Client: The target is a carrier domain-containing protein from Streptomycetaceae.

Target sequence: MNGRELLAQCVSAPGVLDSLTDDQDLREAGLNSGEIVLAVMRLEERLGRALDDDEIASVTTIAGIDALLRPAGGPTADTQDAA

Starting antibody Fv, numbered sequentially along each chain: VH: EVQLVESGGGLVQPGGSLRLSCAASGFSVSKASMNWVRQAPGKGLEWVGEIKSKKDGSTTHYAESVKGRFTISRDDSKNSLYLQMNSLKTEDTAVYYCARRLTVPMEPDFSIYLLYPWGQGTTVTVSS VL: DIVMTQTPLSLSVTPGQPASISCKSSQSLLNSYGYTGLNWVLQKPGQSPQRLIYEVSNRYSGVPDRFSGSGSGTDFTLKISRVEAEDVGVYYCMQEQDPATFGQGTKLEIK

Folding the sequences together gives this model.
């Protein structure tokens, strides 16, 4: 699952995601606070762990979410894909 | 999985002391704001205090009702949060919960806060 | 500190019937950015508090759509459109500005 697929579960109108670039700020693009909070919670469920403050701060772009969803087992084992 | 497990509750006389523990798994307590919340018998929930993440300086803040008597600390090597309770009063009788404060930035100087997840609680009874 | 006041403090409801819980804050929970930090939690018998509604009206993942939150400023409501047996417990409103504070709780029972 990638960041766009995860966000599609969190927004009321998933089609809005089609017009977003991966680097665009989600709040400035019109995602409301409930959608952002839900995205954080879905990430924690997917990863099987709590996000720290720095990781939550990166949930501002699709690219930030993609980076958190990257599978574990590389040199950067701070994030894990939840089973 | 993310879990918080409280322990150390018991019966203590007024003026006594007790230390509560909260063991965390699934995240590092040093990387989150950790909180204590209590619930007296037949009463509502009351926030007790917090310790900020290590990055935010590990500063502590307390409710006025416990300030000067309670101390929050953590031990990173045991991934655990502690509540040291001194000069206990009968009013401190409660179930004590630890909780992580989820902080979601919305604006440069505003965040949404949620207490999530919560532990299952440990009971403290202060009576003669 | 912001005082949160809930009414009623207990409800006894026949399964399938609606329930409504009021929460009032001693000062407005609306901030200068337009956010309102009013949450609802449920404590089922023998369990720790679990999340229900955040920011007035947003359901947490897994919360049935029979739960809805509404309100603004100082006046807020949690509604359950059709109460089920699993809904028993104590419902709290809470706010997280400055020190977090909670309402007294509303105990929901099935009659």
């Amino acid at each position: 699952m990638n960041g766009r697929e995860l966000l599609a579960q969190c927004v009321s109108a998933p089609g809005v995601l089609d017009s977003l670039t991966d680097d665009q700020d989600l709040r400035e693009a019109g995602l409301n606070s409930g959608e952002i909070v839900l995205a954080v919670m879905r990430l924690e469920e997917r990863l099987g762990r709590a996000l720290d403050d720095d990781e939550i701060a990166s949930v501002t772009t699709i690219a930030g979410i993609d980076a958190l969803l990257r599978p574990a087992g590389g040199p950067t084992a701070d994030t894990q894909d939840a089973a | 999985e993310v879990q918080l497990v409280e322990s150390g509750g018991g019966l203590v006389q007024p003026g006594g002391s007790l230390r509560l523990s909260c063991a965390a798994s699934g995240f590092s307590v040093s990387k989150a704001s950790m909180n204590w919340v209590r619930q007296a018998p037949g009463k509502g929930l009351e926030w007790v205090g917090e310790i900020k993440s290590k990055k935010d300086g590990s500063t502590t803040h307390y409710a006025e009702s416990v300030k000067g008597r309670f101390t929050i600390s953590r031990d990173d090597s045991k991934n655990s949060l502690y509540l040291q309770m001194n000069s206990l009063k009968t009013e401190d009788t409660a179930v004590y919960y630890c909780a992580r404060r989820l902080t979601v930035p919305m604006e440069p100087d505003f965040s949404i806060y949620l207490l999530y997840p919560w532990g299952q609680g440990t009971t403290v009874t202060v009576s003669s | 500190d912001i005082v949160m006041t809930q009414t009623p403090l207990s409800l006894s409801v026949t399964p399938g019937q609606p329930a409504s819980i009021s929460c009032k804050s001693s000062q407005s929970l609306l901030n200068s950015y337009g956010y309102t930090g009013l949450n609802w939690v449920l404590q089922k018998p023998g369990q720790s508090p679990q999340r229900l509604i955040y920011e007035v009206s947003n359901r947490y993942s897994g919360v049935p759509d029979r739960f809805s939150g509404s309100g603004s400023g100082t006046d807020f409501t949690l509604k359950i459109s059709r109460v089920e047996a699993e809904d028993v417990g104590v419902y709290y409103c809470m706010q997280e500005q400055d020190p977090a504070t909670f309402g007294q709780g509303t105990k929901l029972e099935i009659k």

Consultant: Every structure and binding outcome here is a computer prediction, not a measurement.

Client: What does heavy T103W do in CDR-H3?

Consultant: It scores below the parent, our starting design. The threonine only grazes target I56, and with tryptophan the complex has no reliably predicted arrangement. The large ring may not fit at this point in the loop, but there are no new contacts to confirm that.

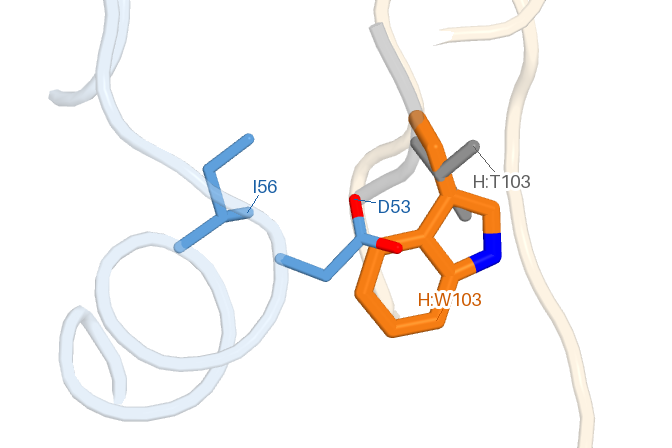
Heavy T103W near target D53 and I56, with the old side chain gray, the new one orange and target residues blue. Here and below, any dashes link polar atoms that lie close in one sampled model; only those that persist from model to model count as bonds in the text.

Client: And light Y35L, in CDR-L1?

Consultant: That edit is predicted to be damaging. The tyrosine rests against target S33, while the leucine mutant cannot be placed with confidence. Leucine keeps some hydrophobic bulk, so the loss of the flat ring or its hydroxyl may be what matters.

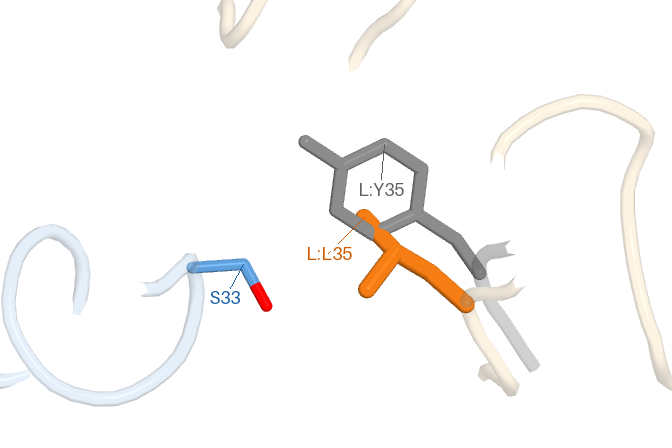
Light Y35L beside target S33.

Client: How about light Y60D, in CDR-L2?

Consultant: It comes out ahead in the prediction and becomes the parent. Aspartate lies against target M41, as tyrosine does. Elsewhere, light Y54 now meets M41 too, and heavy E107 gains a salt bridge to target R27. The smaller side chain may let the surrounding interface settle more closely.

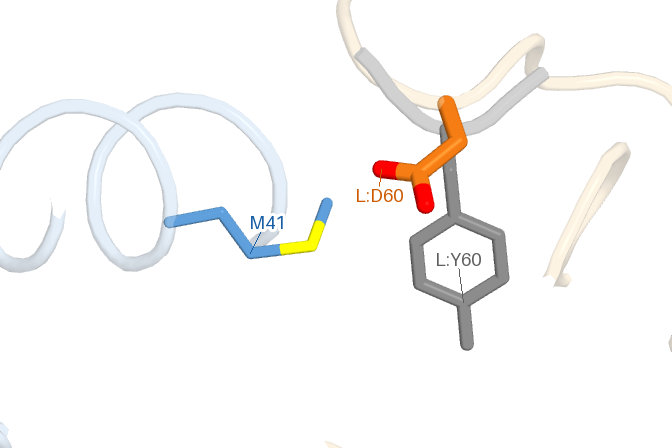
Light Y60D beside target M41.

Client: What happens with heavy R100M, in CDR-H3?

Consultant: It scores far below the parent. Arginine forms a salt bridge with target E44 and a hydrogen bond to the backbone of target L51. Methionine is long but neutral and can replace neither, which probably explains why the mutant has no dependable binding pose.

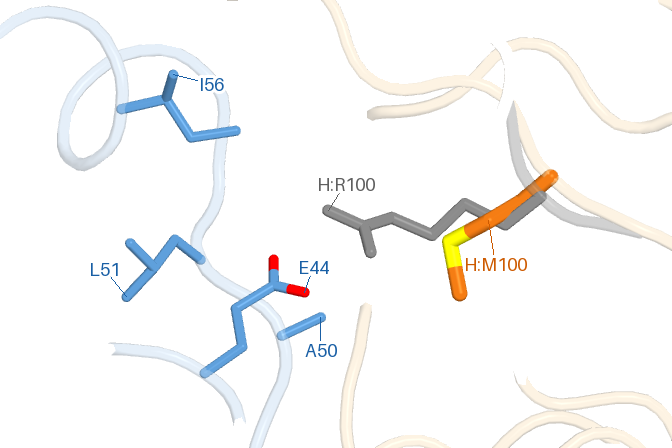
Heavy R100M, overlaid on the parent's pose, with target E44, A50, L51 and I56.

Client: And heavy Y113S, in the same loop?

Consultant: This is predicted to be advantageous, and it is carried forward. Neither residue keeps a consistent contact with the target. Heavy K55 gains a salt bridge to target D53 and light S61 a hydrogen bond to target R42, while heavy K31 loses its bridge to target D52. The benefit looks indirect, perhaps through the loop's shape.

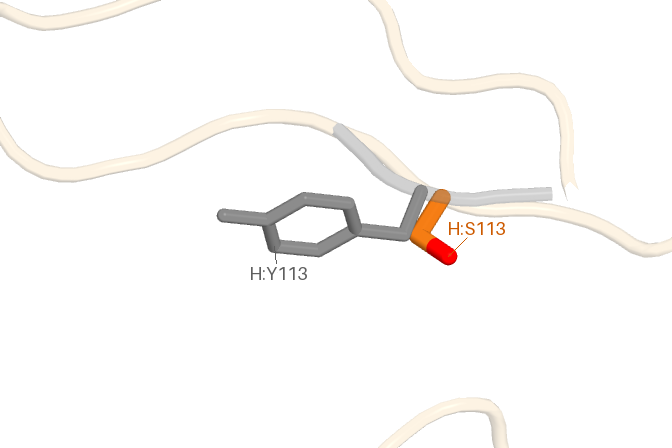
Heavy Y113S, with no target residue near enough to draw.

Client: What about heavy M106Q/Y116H, both in CDR-H3?

Consultant: The pair comes out behind in the prediction. Heavy M106 nestles against target R27, S33 and I36, and its backbone hydrogen-bonds to R27. Glutamine merely brushes R27 and S33. Heavy Y116 skims target E44 and E45, whereas histidine sits against target M41. Lost methionine packing is a plausible cause, though the edits are not separated.

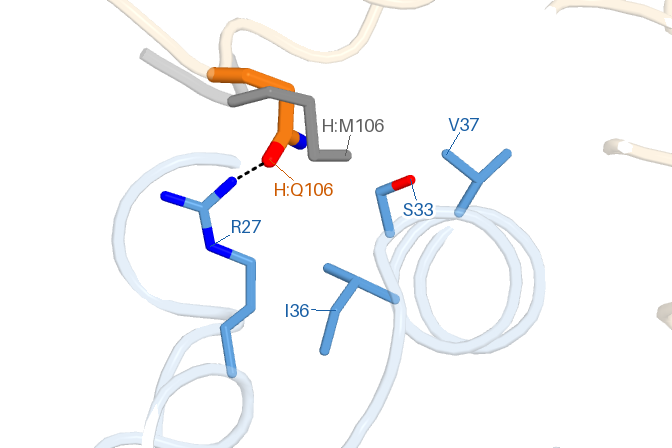
Heavy M106Q among target R27, S33, I36 and V37.

Client: How does heavy M106I/light N58D fare?

Consultant: It scores below the parent. Isoleucine keeps the backbone bond to target R27 but packs only against S33. In CDR-L2, light N58 touches target G34; aspartate instead hydrogen-bonds to target N32 and brings its negative charge near target E35. Light Y54 also loses its bonds to the target backbone. Either isoleucine's branching or charge repulsion could contribute.

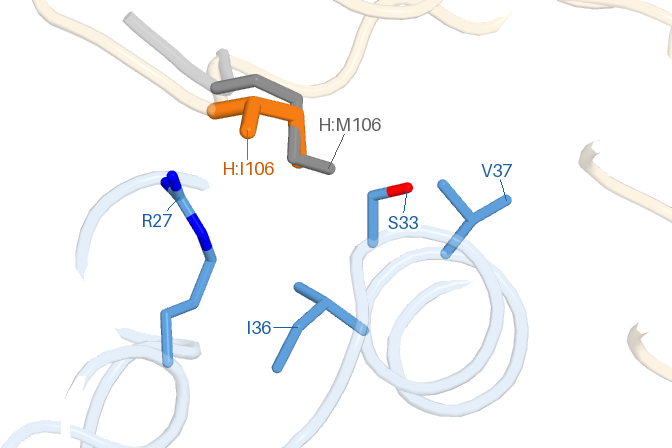
Heavy M106I among target R27, S33, I36 and V37.

Client: And heavy M106L alone?

Consultant: Leucine is predicted to be damaging. It retains the backbone bond and the packing at target R27 and S33, but misses I36, and light Y54 loses its bond to the backbone of target L38. None of these replacements packs against I36, suggesting that methionine's slender, nonpolar reach matters.

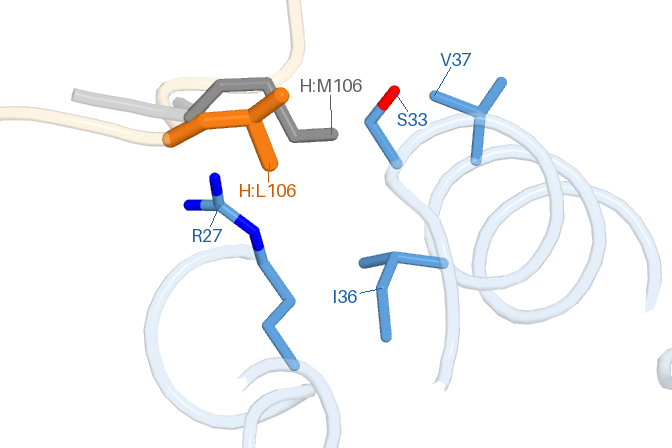
Heavy M106L among target R27, S33, I36 and V37.

Client: What does heavy V104W do, nearby in CDR-H3?

Consultant: It falls far behind in the prediction. Valine fits against target V37, V40 and I56, a hydrophobic patch on the helices. Tryptophan reaches target I36 and V59 as well, but heavy M106 loses I36 and light Y54 loses its bond to target L38. The added bulk seems to displace useful neighbours.

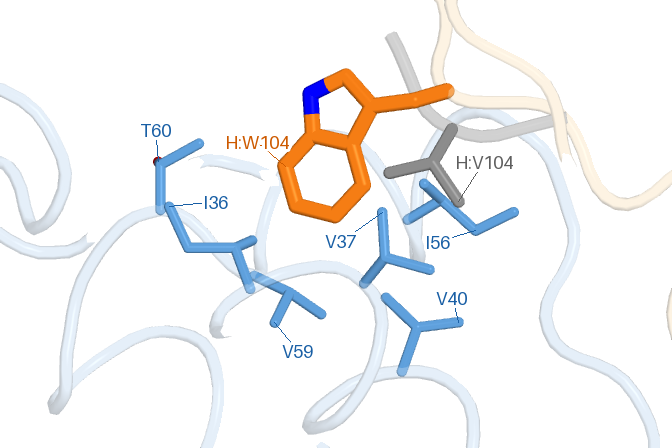
Heavy V104W with target I36, V37, V40, I56, V59 and T60.

Client: How about heavy F27V/light L30V, in CDR-H1 and CDR-L1?

Consultant: This mutant scores above the parent and replaces it. At heavy 27, valine preserves phenylalanine's contact with target A50. Light 30 has no lasting target contact with either side chain, and light Y35 stops packing against target S33. These contacts do not explain the gain, and neither edit can be credited alone.

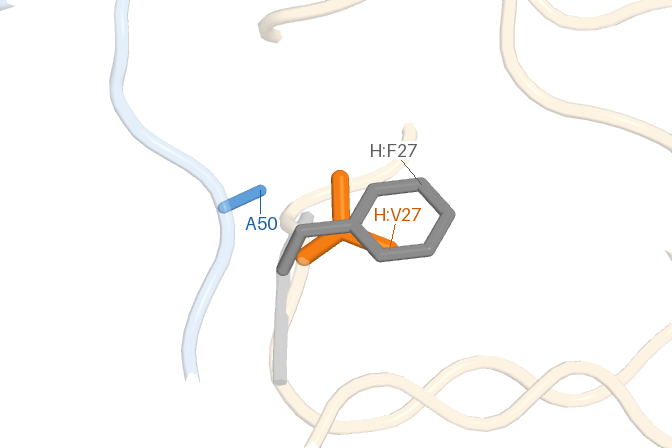
Heavy F27V beside target A50.

Client: And heavy E107T, in CDR-H3?

Consultant: It is predicted to be damaging. Glutamate's salt bridge with target R27 gives way to a glancing touch from the shorter, neutral threonine. A hydrogen bond that light Y35 makes to R27 in the parent also disappears. New contacts at target S33 and M41 apparently do not compensate for the looser hold on that arginine.

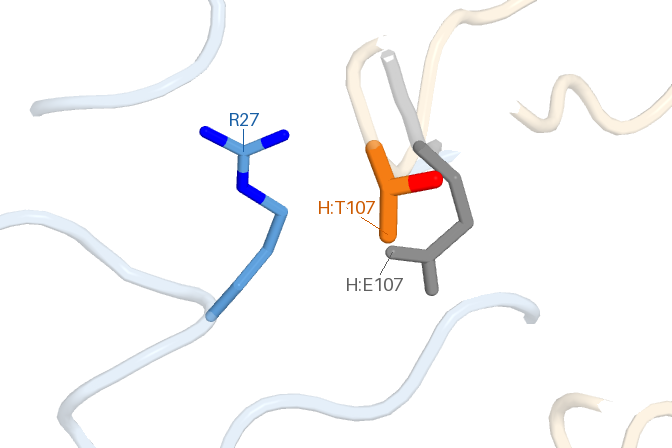
Heavy E107T beside target R27.

Client: What happens with heavy G26V, in CDR-H1?

Consultant: The mutant scores far below the parent. The backbone hydrogen bond to target A50 survives, but heavy V2 loses its packing against target R49 and A50, and heavy V27 also loses A50. Having no side chain, glycine probably allows a close approach to this target loop that valine prevents.

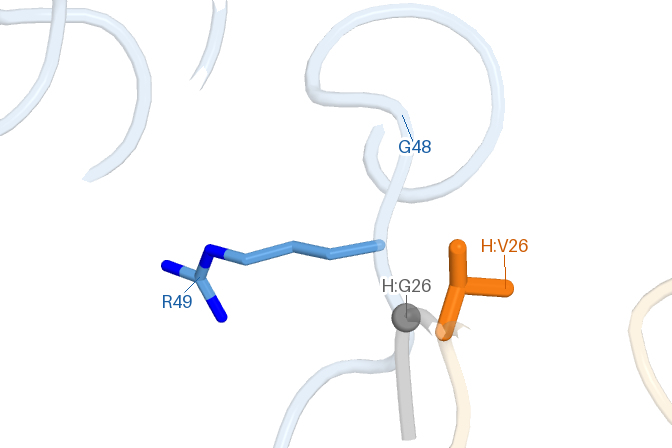
Heavy G26V near target G48 and R49.

Client: What about heavy I112S/Y116Q, in CDR-H3?

Consultant: Together they are predicted to be very damaging. Isoleucine presses against target V37, while serine only skims V37 and S33. Glutamine gives up tyrosine's faint contact with target E44, and both heavy E107 and light Y35 let go of target R27. Reduced hydrophobic cover on V37 may contribute, but either edit could be responsible.

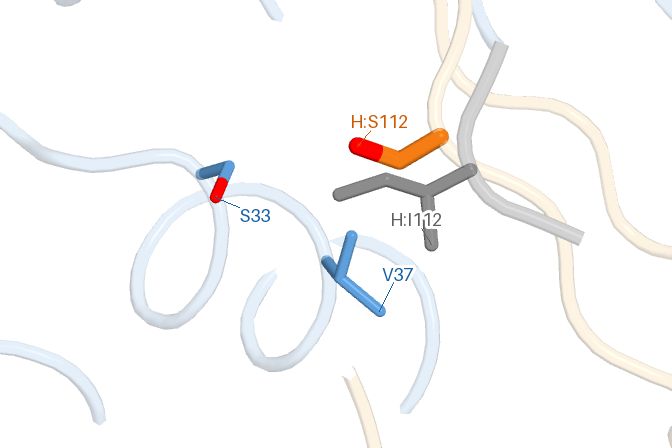
Heavy I112S near target S33 and V37.

Client: And heavy Y116P/light D60E?

Consultant: That combination comes out far behind in the prediction. In the parent, heavy Y116 just reaches target E44 and light D60 lies against target M41. The mutant yields no trustworthy pose. Proline could distort the base of CDR-H3, or the longer glutamate could fit poorly, and the contacts cannot settle which.

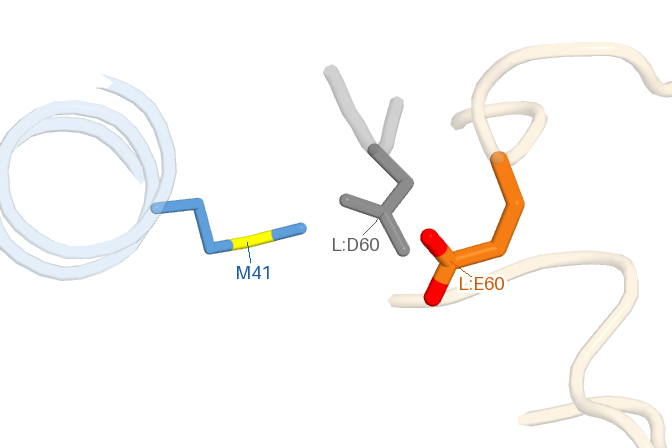
Light D60E beside target M41.

Client: How does light Y35R fare?

Consultant: It scores below the parent. Tyrosine's hydrogen bond to target R27 is lost, and arginine makes only marginal contact with target S33. The bridge from heavy E107 to R27 goes too, as does packing on target M41 by light Y54 and D60. A positive side chain is presumably a poor partner for R27.

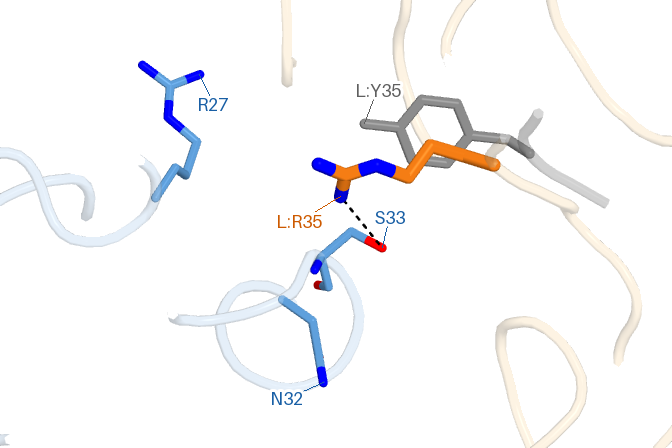
Light Y35R with target R27, N32 and S33.

Client: And light Y35W?

Consultant: Tryptophan is predicted to be strongly damaging. It leans on target S33 instead of bonding to R27, and heavy E107 again loses its salt bridge. Tyrosine's oxygen can accept a hydrogen bond from arginine, whereas tryptophan has no comparable acceptor, and its size may add to the cost.

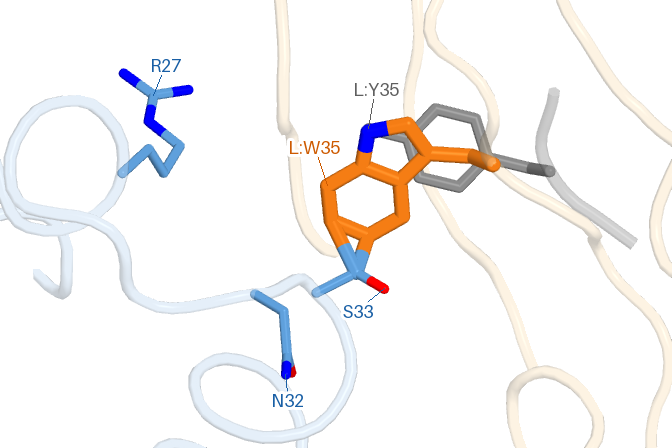
Light Y35W with target R27, N32 and S33.

Client: What about light Y35N/Y54W, which includes a framework position?

Consultant: It scores far below the parent. Asparagine hardly reaches target S33 and makes no bond to R27. Light Y54 hydrogen-bonds to the backbone of target G34 and L38 and lies along G34, V37 and M41. Tryptophan packs against S33, G34 and V37 without those bonds. Both edits remove a bonding hydroxyl, so their shares are uncertain.

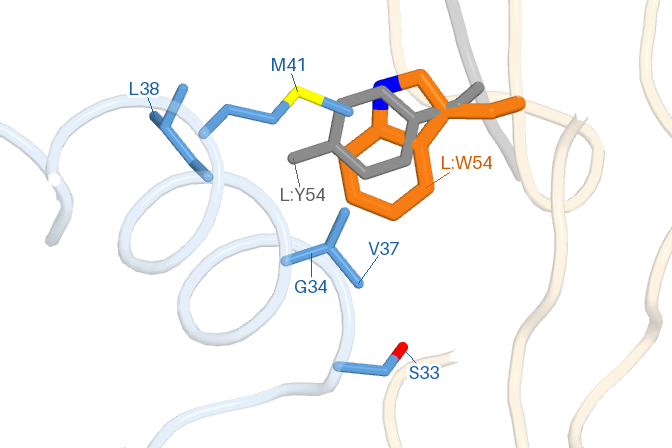
Light Y54W along target S33, G34, V37, L38 and M41.

Client: And light Y35F?

Consultant: It comes out behind in the prediction. Phenylalanine rests on target S33, but the hydrogen bond to target R27 and the heavy E107 bridge both vanish. Since only the hydroxyl is removed, that group probably helps hold R27 where the glutamate can pair with it.

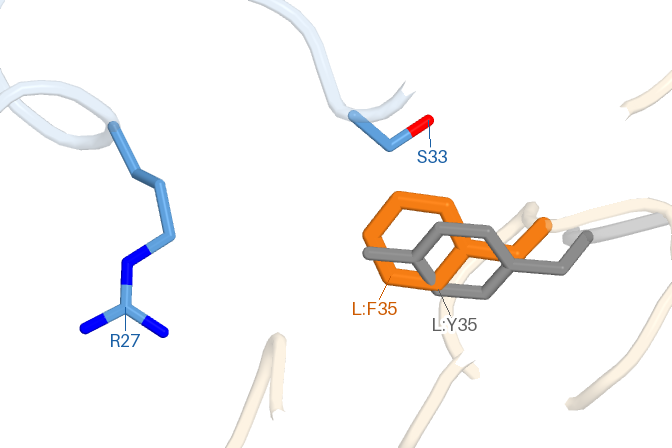
Light Y35F with target R27 and S33.

Client: Which design is best overall?

Consultant: The one carrying heavy F27V/Y113S and light L30V/Y60D. It scores far above the start, with a confidently predicted interface.

Its sequence: VH: EVQLVESGGGLVQPGGSLRLSCAASGVSVSKASMNWVRQAPGKGLEWVGEIKSKKDGSTTHYAESVKGRFTISRDDSKNSLYLQMNSLKTEDTAVYYCARRLTVPMEPDFSISLLYPWGQGTTVTVSS VL: DIVMTQTPLSLSVTPGQPASISCKSSQSLVNSYGYTGLNWVLQKPGQSPQRLIYEVSNRDSGVPDRFSGSGSGTDFTLKISRVEAEDVGVYYCMQEQDPATFGQGTKLEIK

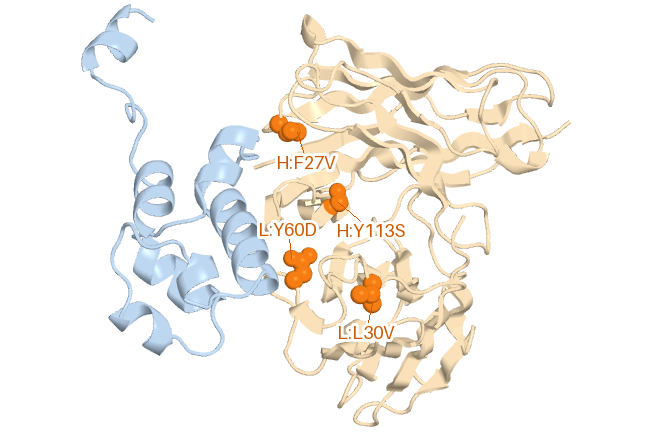
The final complex, with the target pale blue, the binder pale orange and side chains that differ from the start as orange spheres.

Client: What does this target want from a binder?

Consultant: The predictions favor moderately sized nonpolar side chains over the target's helices: valine at heavy 104 against V37, V40 and I56, methionine at heavy 106 reaching I36, and probably isoleucine at heavy 112 on V37.

Around that patch, they favor specific polar partners: heavy R100 for target E44, and heavy E107 with light Y35 for target R27. Light Y54 appears to anchor the target backbone, though its edit is only seen in a pair. Heavy G26 suits the close approach to target A50. Smaller residues are favored at light 60 and heavy 113, as are valines at heavy 27 and light 30 together.

They disfavor tryptophan at heavy 103 or 104, branching at heavy 26 or 106, neutralizing heavy R100 or E107, and replacing light Y35, even with another aromatic residue.